# Shaping a minibinder against the RhlE helicase

The surface we are looking at is made of two short helical stretches and the loops around them. It mixes lysines and aspartates with a few hydrophobic residues, and it belongs to RhlE, an ATP-dependent RNA helicase from Chryseobacterium.

Here is the target: MSFKNLNLINPIIRAATEAGCPMPTELQIRVIPQILNGKDVLCCIPRGTERLTSFTMPVLQALKKNNPDHNDTRVLVLTSTKETAMEIEENFKIYTKYLPLSQLSVYEGISNGTQLSSLRRRLDVLIATPEKLMQLDDQRHISLSKIEVLIVDDVEILLKNNRDILKRLIGKLPVKRQNVLFSAVISQEVSTFADKIFDDGMEIKKTIAYSAVS

And here is our starting minibinder, 91 residues long: RRERPVLPAELVAENIVFRVVQRARRSGRDPDRITVDEIVDEVRRELGGRRSLSGYIEDDDDDDDDDDERLERFIQRVRRAFRRLLRRRRR

Predicted complex (target, then binder):
Amino acid sequence: MSFKNLNLINPIIRAATEAGCPMPTELQIRVIPQILNGKDVLCCIPRGTERLTSFTMPVLQALKKNNPDHNDTRVLVLTSTKETAMEIEENFKIYTKYLPLSQLSVYEGISNGTQLSSLRRRLDVLIATPEKLMQLDDQRHISLSKIEVLIVDDVEILLKNNRDILKRLIGKLPVKRQNVLFSAVISQEVSTFADKIFDDGMEIKKTIAYSAVS
Amino acid sequence: RRERPVLPAELVAENIVFRVVQRARRSGRDPDRITVDEIVDEVRRELGGRRSLSGYIEDDDDDDDDDDERLERFIQRVRRAFRRLLRRRRR
Repeated sequence: MSFKNLNLINPIIRAATEAGCPMPTELQIRVIPQILNGKDVLCCIPRGTERLTSFTMPVLQALKKNNPDHNDTRVLVLTSTKETAMEIEENFKIYTKYLPLSQLSVYEGISNGTQLSSLRRRLDVLIATPEKLMQLDDQRHISLSKIEVLIVDDVEILLKNNRDILKRLIGKLPVKRQNVLFSAVISQEVSTFADKIFDDGMEIKKTIAYSAVS
Repeated sequence: RRERPVLPAELVAENIVFRVVQRARRSGRDPDRITVDEIVDEVRRELGGRRSLSGYIEDDDDDDDDDDERLERFIQRVRRAFRRLLRRRRR
């Protein structure tokens, strides 16, 4: 099974090959089609490149396919730390190499001047830690009302440490959106959160993901 | 003063969705941009200052849940009804 058989476009496949990842993992074969089809997904995958690439590729393809307003930030990635936000941004940079799409991470400790300058430019994917994102929204430096895809990385950590801020941030998002959640563990807390977030028709759309095969 | 009749939860949820969508259209907004907070605000207007759905909206669930849990489930019902409405528009 190849990335082309998963219906990914050539600019993304070329970037994957150049990054040393020419073939999808068994997990990616299961998850990427679900995300491409706009389904809400809960994936249980340890943190690592396989997890990050599993949402990066299909999200970028969705953005490339139809974007009539090039100034909208349409994808939000929430994650738990500065270090994970930077790692996700780096992964997106690998896969946007041949695409006219941009990404930016924001987190505590980043200089306001640099951050604000970057936010004025076209931005397709915003990667954020919750407290910093709330700060930027409170200061009206960003608008969350145009987000079409929410990715929550490290769900279990965010629910433990940032539950109230996460709930408030979700309140600022459109009701109509795709939700993609990644967790290292499946707990009742994670499952309950997913059930609250996912579309009512979820007997069709909810997918529990798997450990990496290799 | 007479109490309002107890209403089916699905009927009330559909009425809330209709009002939110119509308000967005009248103001020139895209219904696809309606936020979760806007839905919660409309649910609270339906409550009319009450803190509980008990005795106001008929609910299929067991009564061992507290008022906050019932309210959250009703909000989820409204959000899901809203998503279903917008999905049909796009077909």

Every structure and effect we discuss comes from a structural model, so these are plausible predictions that no experiment has checked. Each mutant is built on the best design so far and compared with it. Mutations always refer to the binder.

## Asp37Gly

The predicted consequence of Asp37Gly is weakened binding. This strips an acidic side chain from the binder's second helix. Neither the starting design nor the mutant settles into a reliable position on the target, so we have no contacts to explain the drop.

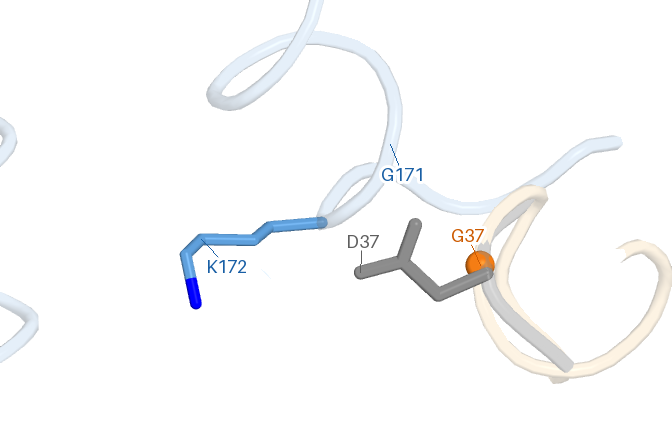
Asp37Gly beside the target's Gly171 and Lys172, with the old side chain gray, the new one orange and target residues blue. Dashes in these pictures mark polar contacts in a single prediction; the text follows the consensus of the predictions, so the two can differ.

## Glu72Ile/Phe82Gln/Arg83Ile

With Glu72Ile/Phe82Gln/Arg83Ile, the binder may well bind less avidly, the model suggests. The third helix gives up two charges and an aromatic ring. Placement remains uncertain, and we cannot separate the three effects.

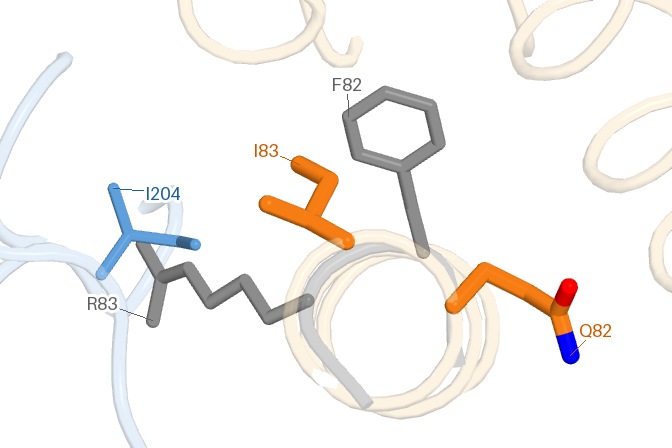
Arg83Ile and Phe82Gln in an overlay, with the target's Ile204.

## Val36Ala/Glu72Ile/Arg79Thr

For Val36Ala/Glu72Ile/Arg79Thr, predicted binding is lower. A valine in the second helix shrinks, and two charges leave the third. Again there is no dependable interface to interpret.

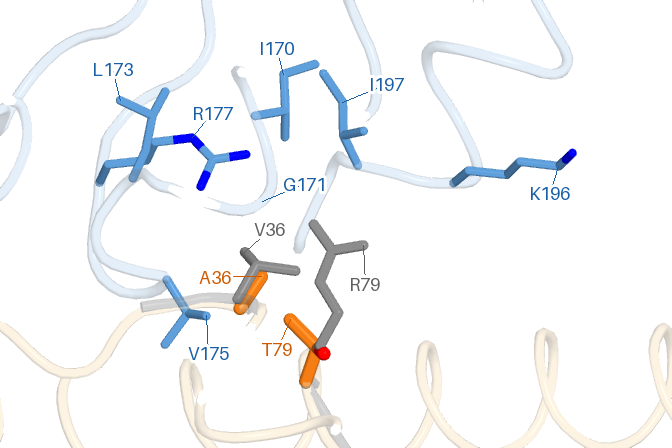
Val36Ala and Arg79Thr, with target residues including Gly171, Leu173, Val175 and Arg177.

## Asp37Ser

Asp37Ser has the computed consequence of weakening binding. A small hydroxyl replaces the carboxylate, and the binder is still not firmly placed. As with glycine, simply removing this charge does not help.

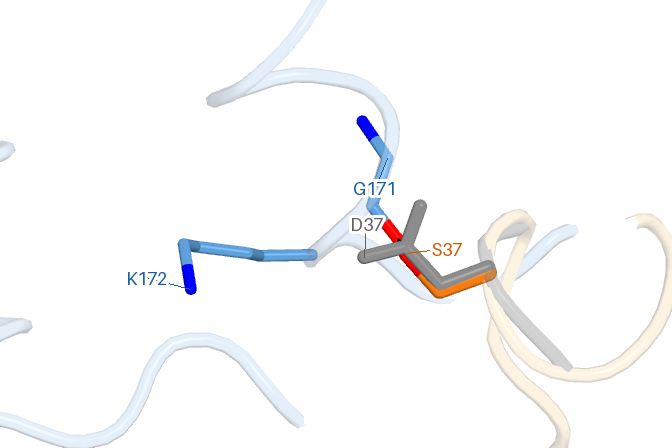
Asp37Ser beside the target's Gly171 and Lys172.

## Asp32Glu/Arg33Glu/Ile34His

With Asp32Glu/Arg33Glu/Ile34His, we expect the binder to bind much as before. The loop leading into the second helix becomes more acidic and less hydrophobic. Without a trustworthy pose, the tie tells us little, and we keep the starting design.

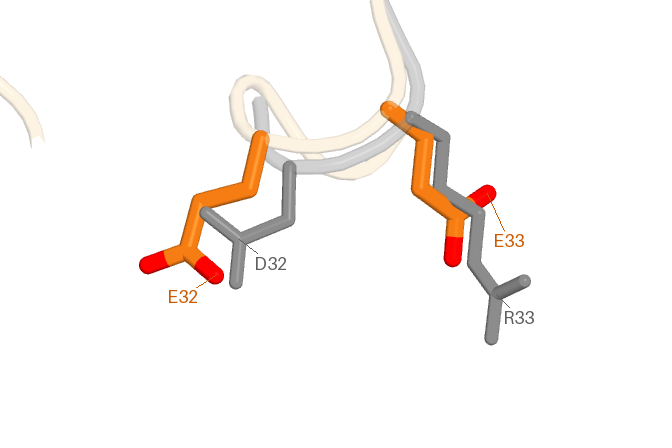
Arg33Glu and Asp32Glu in an overlay, with no target residue close enough to draw.

## Asp37Leu/Leu86Met/Arg90Asn

For Asp37Leu/Leu86Met/Arg90Asn, modelled binding drops. Position 37 turns hydrophobic, alongside changes in the third helix and the tail. No clear binding arrangement emerges to tell us which matters.

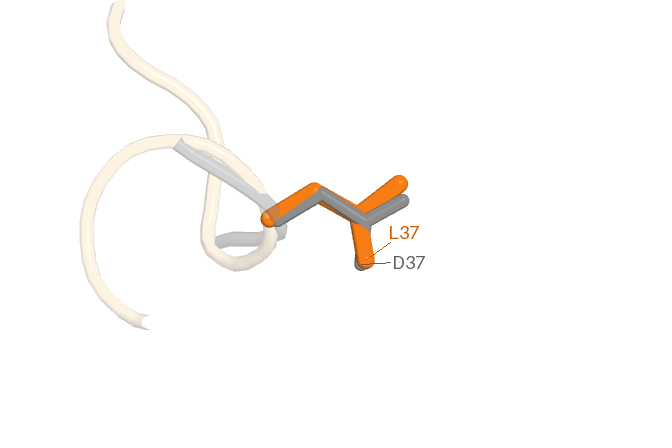
Asp37Leu in an overlay, with no target residue within drawing range.

## Ile34Phe

The expected consequence of Ile34Phe is weaker binding. A branched loop residue becomes a larger aromatic one, but with both versions poorly placed, the reason stays open.

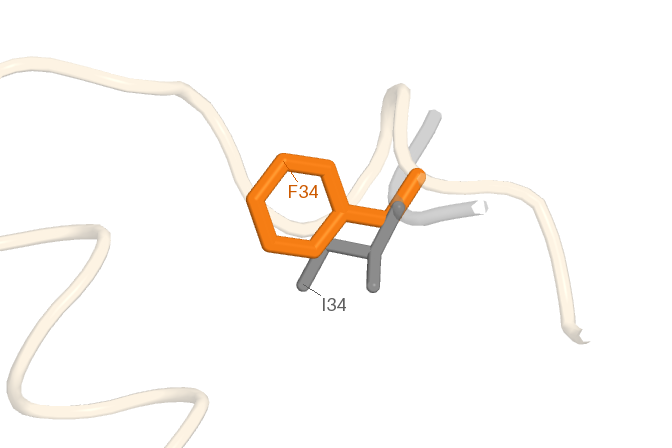
Ile34Phe in an overlay, with no target residue nearby.

## Asp37Asn

With Asp37Asn, the binder is predicted to bind more avidly, and this becomes the best design so far. Now we have an interface to read. Asn37 rests against the target's Gly171 and hydrogen-bonds to its backbone, through both its own main chain and its side chain.

Why asparagine? It keeps the shape of aspartate, but its amide can donate a hydrogen bond to a backbone carbonyl, which a carboxylate cannot. Glycine and leucine have no side-chain donor, and serine's is on a shorter arm. So the likely explanation is a donor with the right reach.

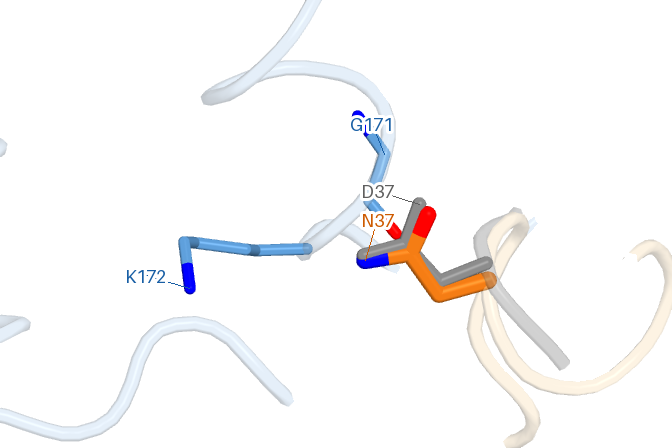
Asp37Asn beside the target's Gly171 and Lys172.

## Gln76Glu

For Gln76Glu, predicted binding is far lower. Gln76, in the third helix, only grazes the target's Lys196, and with glutamate the pose becomes unreliable. You might expect an acid to suit a lysine, but the target's Asp199 and Asp200 are also nearby, and repulsion from them may dominate.

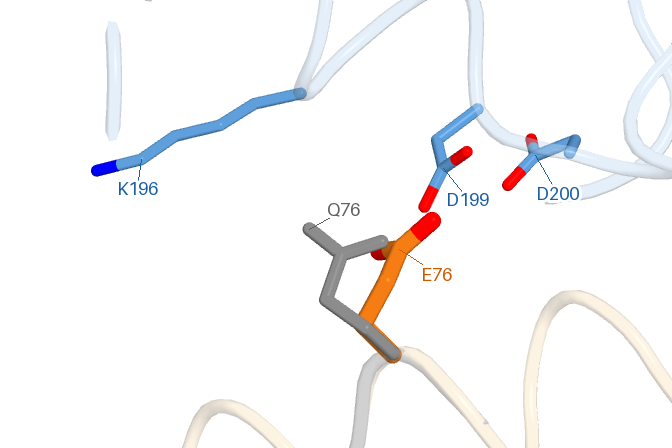
Gln76Glu in an overlay, with the target's Lys196, Asp199 and Asp200.

## Phe82Glu/Arg83His/Arg87Lys

The modelled consequence of Phe82Glu/Arg83His/Arg87Lys is weakened binding. Phe82 and Arg83 both lie against the target's Val175, while Arg87 brushes its Glu203. The mutant has no well-defined position. Losing cover over that valine is a plausible cause, though three residues change at once.

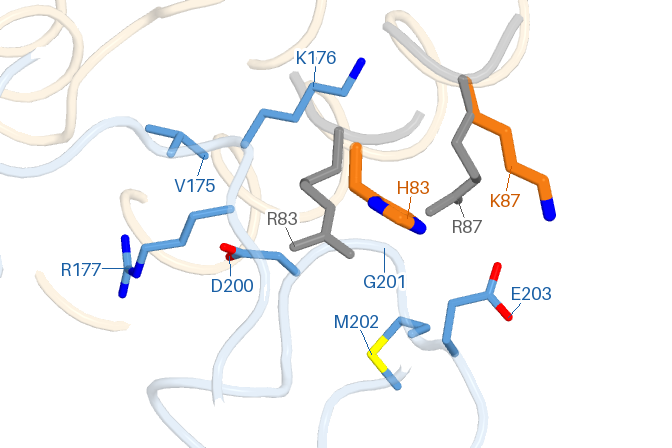
Arg83His and Arg87Lys in an overlay, with target residues including Val175, Asp200 and Glu203.

## Arg33Tyr

With Arg33Tyr, the model has the binder binding far more avidly, and we carry it forward along with Asn37. In the loop, Arg33 forms a salt bridge with the target's Asp72, but it also presses against the target's Lys146, bringing two positive charges together.

Tyrosine gives up the bridge and keeps the packing. A neutral ring can lie along a lysine without repelling it, and that trade probably explains the gain. The earlier glutamate here also removed the positive charge, but it came with other mutations and before the binder had a settled pose.

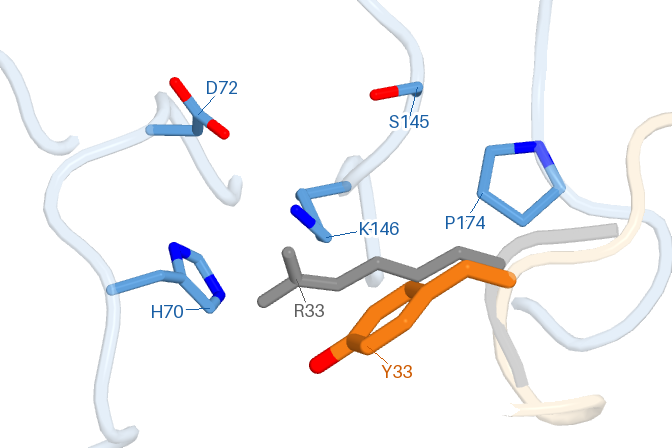
Arg33Tyr, with the target's His70, Asp72, Ser145, Lys146 and Pro174.

## Tyr33Phe/Ile34Glu/Phe82Leu

For Tyr33Phe/Ile34Glu/Phe82Leu, computed binding is much lower. Three contacts are involved: Tyr33 on the target's Lys146, the backbone of Ile34 bonded to that of the target's Val175, and Phe82 against the same valine. The mutant can no longer be placed with confidence. The missing hydroxyl, the new charge or the smaller hydrophobe could each contribute.

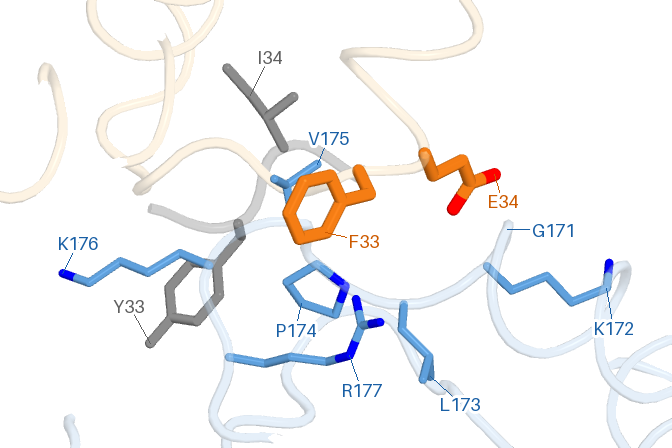
Tyr33Phe and Ile34Glu in an overlay, with the target's stretch from Gly171 to Arg177.

## Asp32Arg

The predicted consequence of Asp32Arg is roughly preserved binding, so Asp32 stays. This loop aspartate leans on the target's Lys176 and forms a salt bridge with it, whereas arginine just skims Lys176 and Pro174. Even a charge reversal makes little difference, which suggests that this bridge contributes little.

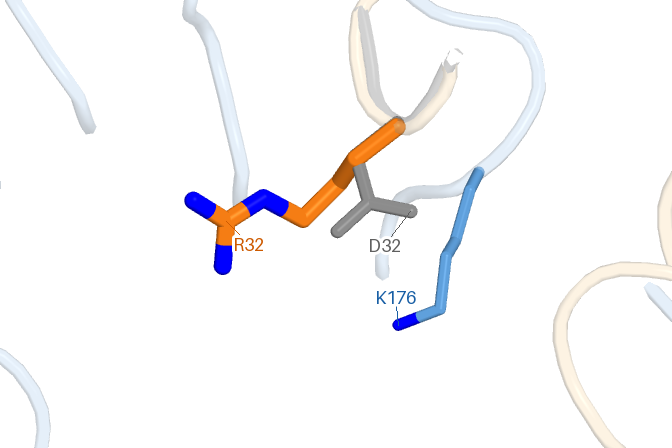
Asp32Arg beside the target's Lys176.

## Phe82Gln

With Phe82Gln, we expect the binder to bind far less avidly. Here we finally see position 82 changed alone. The ring sits against the target's Val175, and with a polar amide in its place the model loses its confident pose.

The ring probably buries the valine and may also brace the binder's own fold. The mutants containing glutamate or leucine here fit that reading, although they carry other changes.

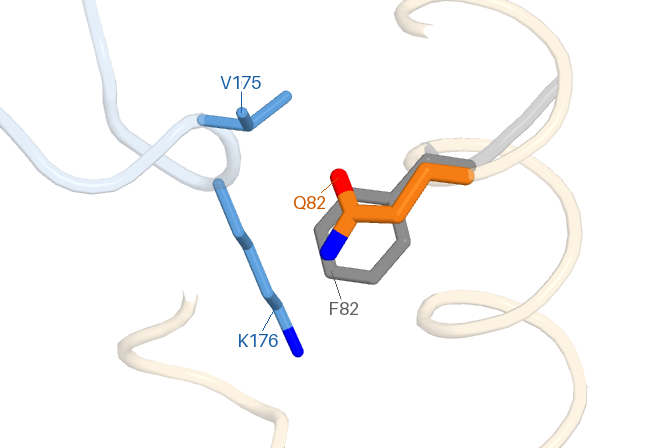
Phe82Gln beside the target's Val175 and Lys176.

## Thr35Ile/Arg80Tyr/Arg83Tyr

For Thr35Ile/Arg80Tyr/Arg83Tyr, predicted binding falls. In the loop, Ile35 keeps threonine's contacts with the target's Lys172 and Leu173 and adds Ser145 and Pro174. Tyr80 settles on the target's Asp200, which Arg80 scarcely reaches. The binder's Arg79 also gains a hydrogen bond to the backbone of Ile197, and its Arg87 a salt bridge with Glu203.

But look at position 83. Arginine there forms a salt bridge with the target's Asp199, packs against Val175 and hydrogen-bonds to its backbone. Tyrosine only rests on Asp199. That loss may outweigh all the new contacts, though we cannot isolate it.

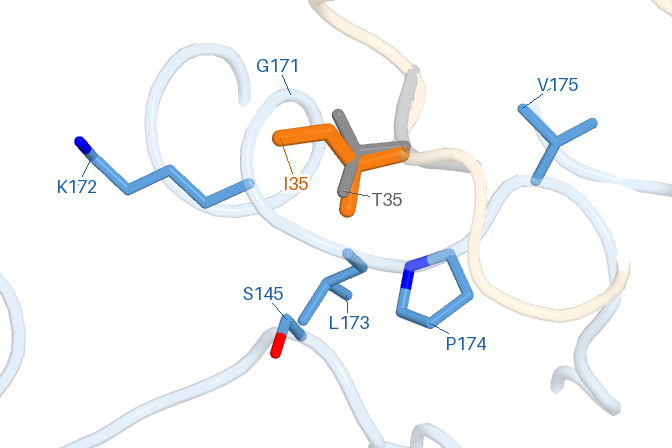
Thr35Ile, with the target's Ser145 and its stretch from Gly171 to Val175.

## Phe18Ala/Ile34Val/Arg79Gln

The computed consequence of Phe18Ala/Ile34Val/Arg79Gln is strengthened binding, and all three join the best design so far. Position 18, in the first helix, has no lasting target contact either way. Val34 keeps the backbone hydrogen bond with the target's Val175.

In the third helix, Arg79 sits close to the target's Arg177, while the neutral Gln79 packs against Val175. The binder also gains salt bridges from its Glu72 to Lys196 and from its Arg80 to Asp200, where Arg80 now packs as well. Relief of repulsion may let this helix seat better, but the credit belongs to the group.

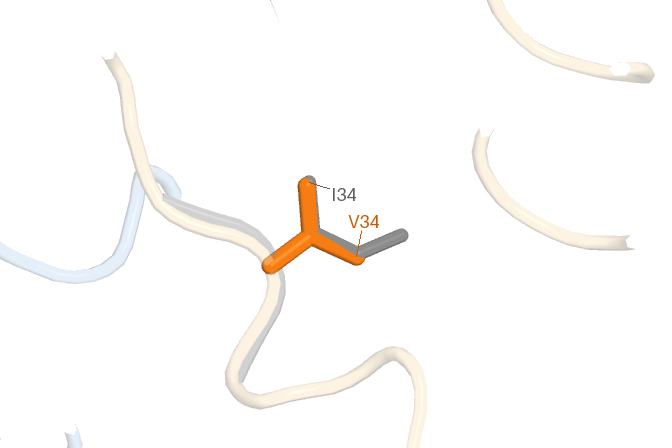
Ile34Val, with no target residue close enough to draw.

## Leu71Tyr

With Leu71Tyr, the binder is expected to bind about as before, and we keep leucine. Neither side chain at this third-helix position steadily touches the target. The neighboring Glu72 loses its salt bridge with the target's Lys196, so that bridge may be dispensable too.

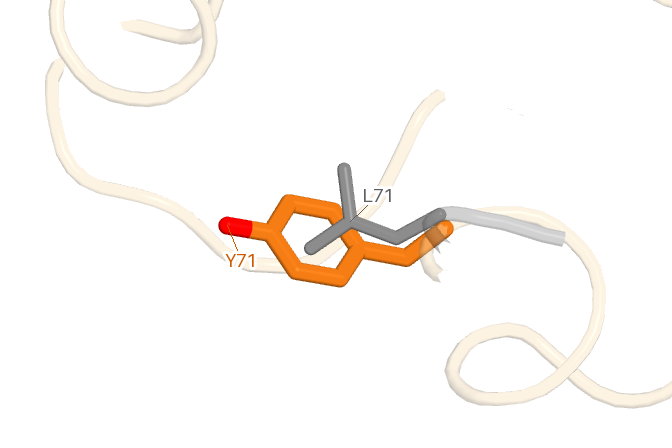
Leu71Tyr, with no target residue within drawing range.

## What this target wants from a binder

The best design overall carries Phe18Ala/Arg33Tyr/Ile34Val/Asp37Asn/Arg79Gln. It is predicted to bind far better than the start, with a confidently modelled interface.

Its sequence is: RRERPVLPAELVAENIVARVVQRARRSGRDPDYVTVNEIVDEVRRELGGRRSLSGYIEDDDDDDDDDDERLERFIQRVQRAFRRLLRRRRR

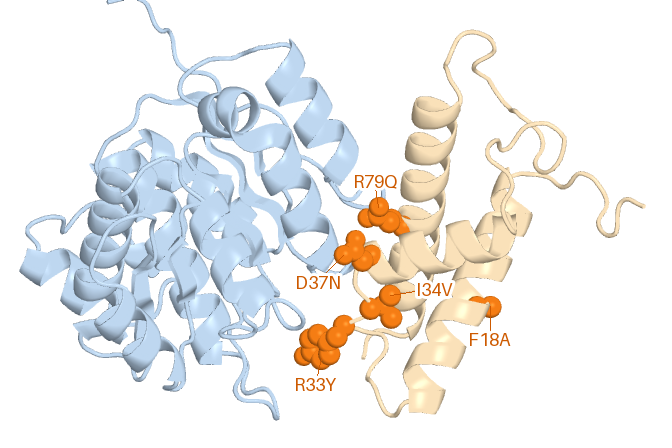
The complete complex, with the target pale blue, the binder pale orange and side chains that differ from the start as orange spheres.

First, the predictions favor pairing with the target's backbone. The binder's Val34, Val36 and Asn37 make main-chain hydrogen bonds to Val175, Leu173 and Gly171 respectively, and position 37 does best with asparagine's amide.

Second, they favor covering the target's Val175. The binder's Phe82 is the best-supported side chain here, joined by Val36, Gln79 and Arg83.

Third, they favor attention to local charge. That means a neutral tyrosine at binder position 33 against the target's Lys146 and a neutral glutamine at 76. Less directly, they support glutamine at 79 and arginines at 80, 83 and 87 facing the target's Asp199 and Asp200.

What the predictions disfavor is a polar residue at 82, an acid at 76, aspartate, glycine or serine at 37, and positive charges beside the target's own. And an extra contact is no guarantee of a gain, since added packing can accompany weaker predicted binding, and some salt bridges come and go with little effect.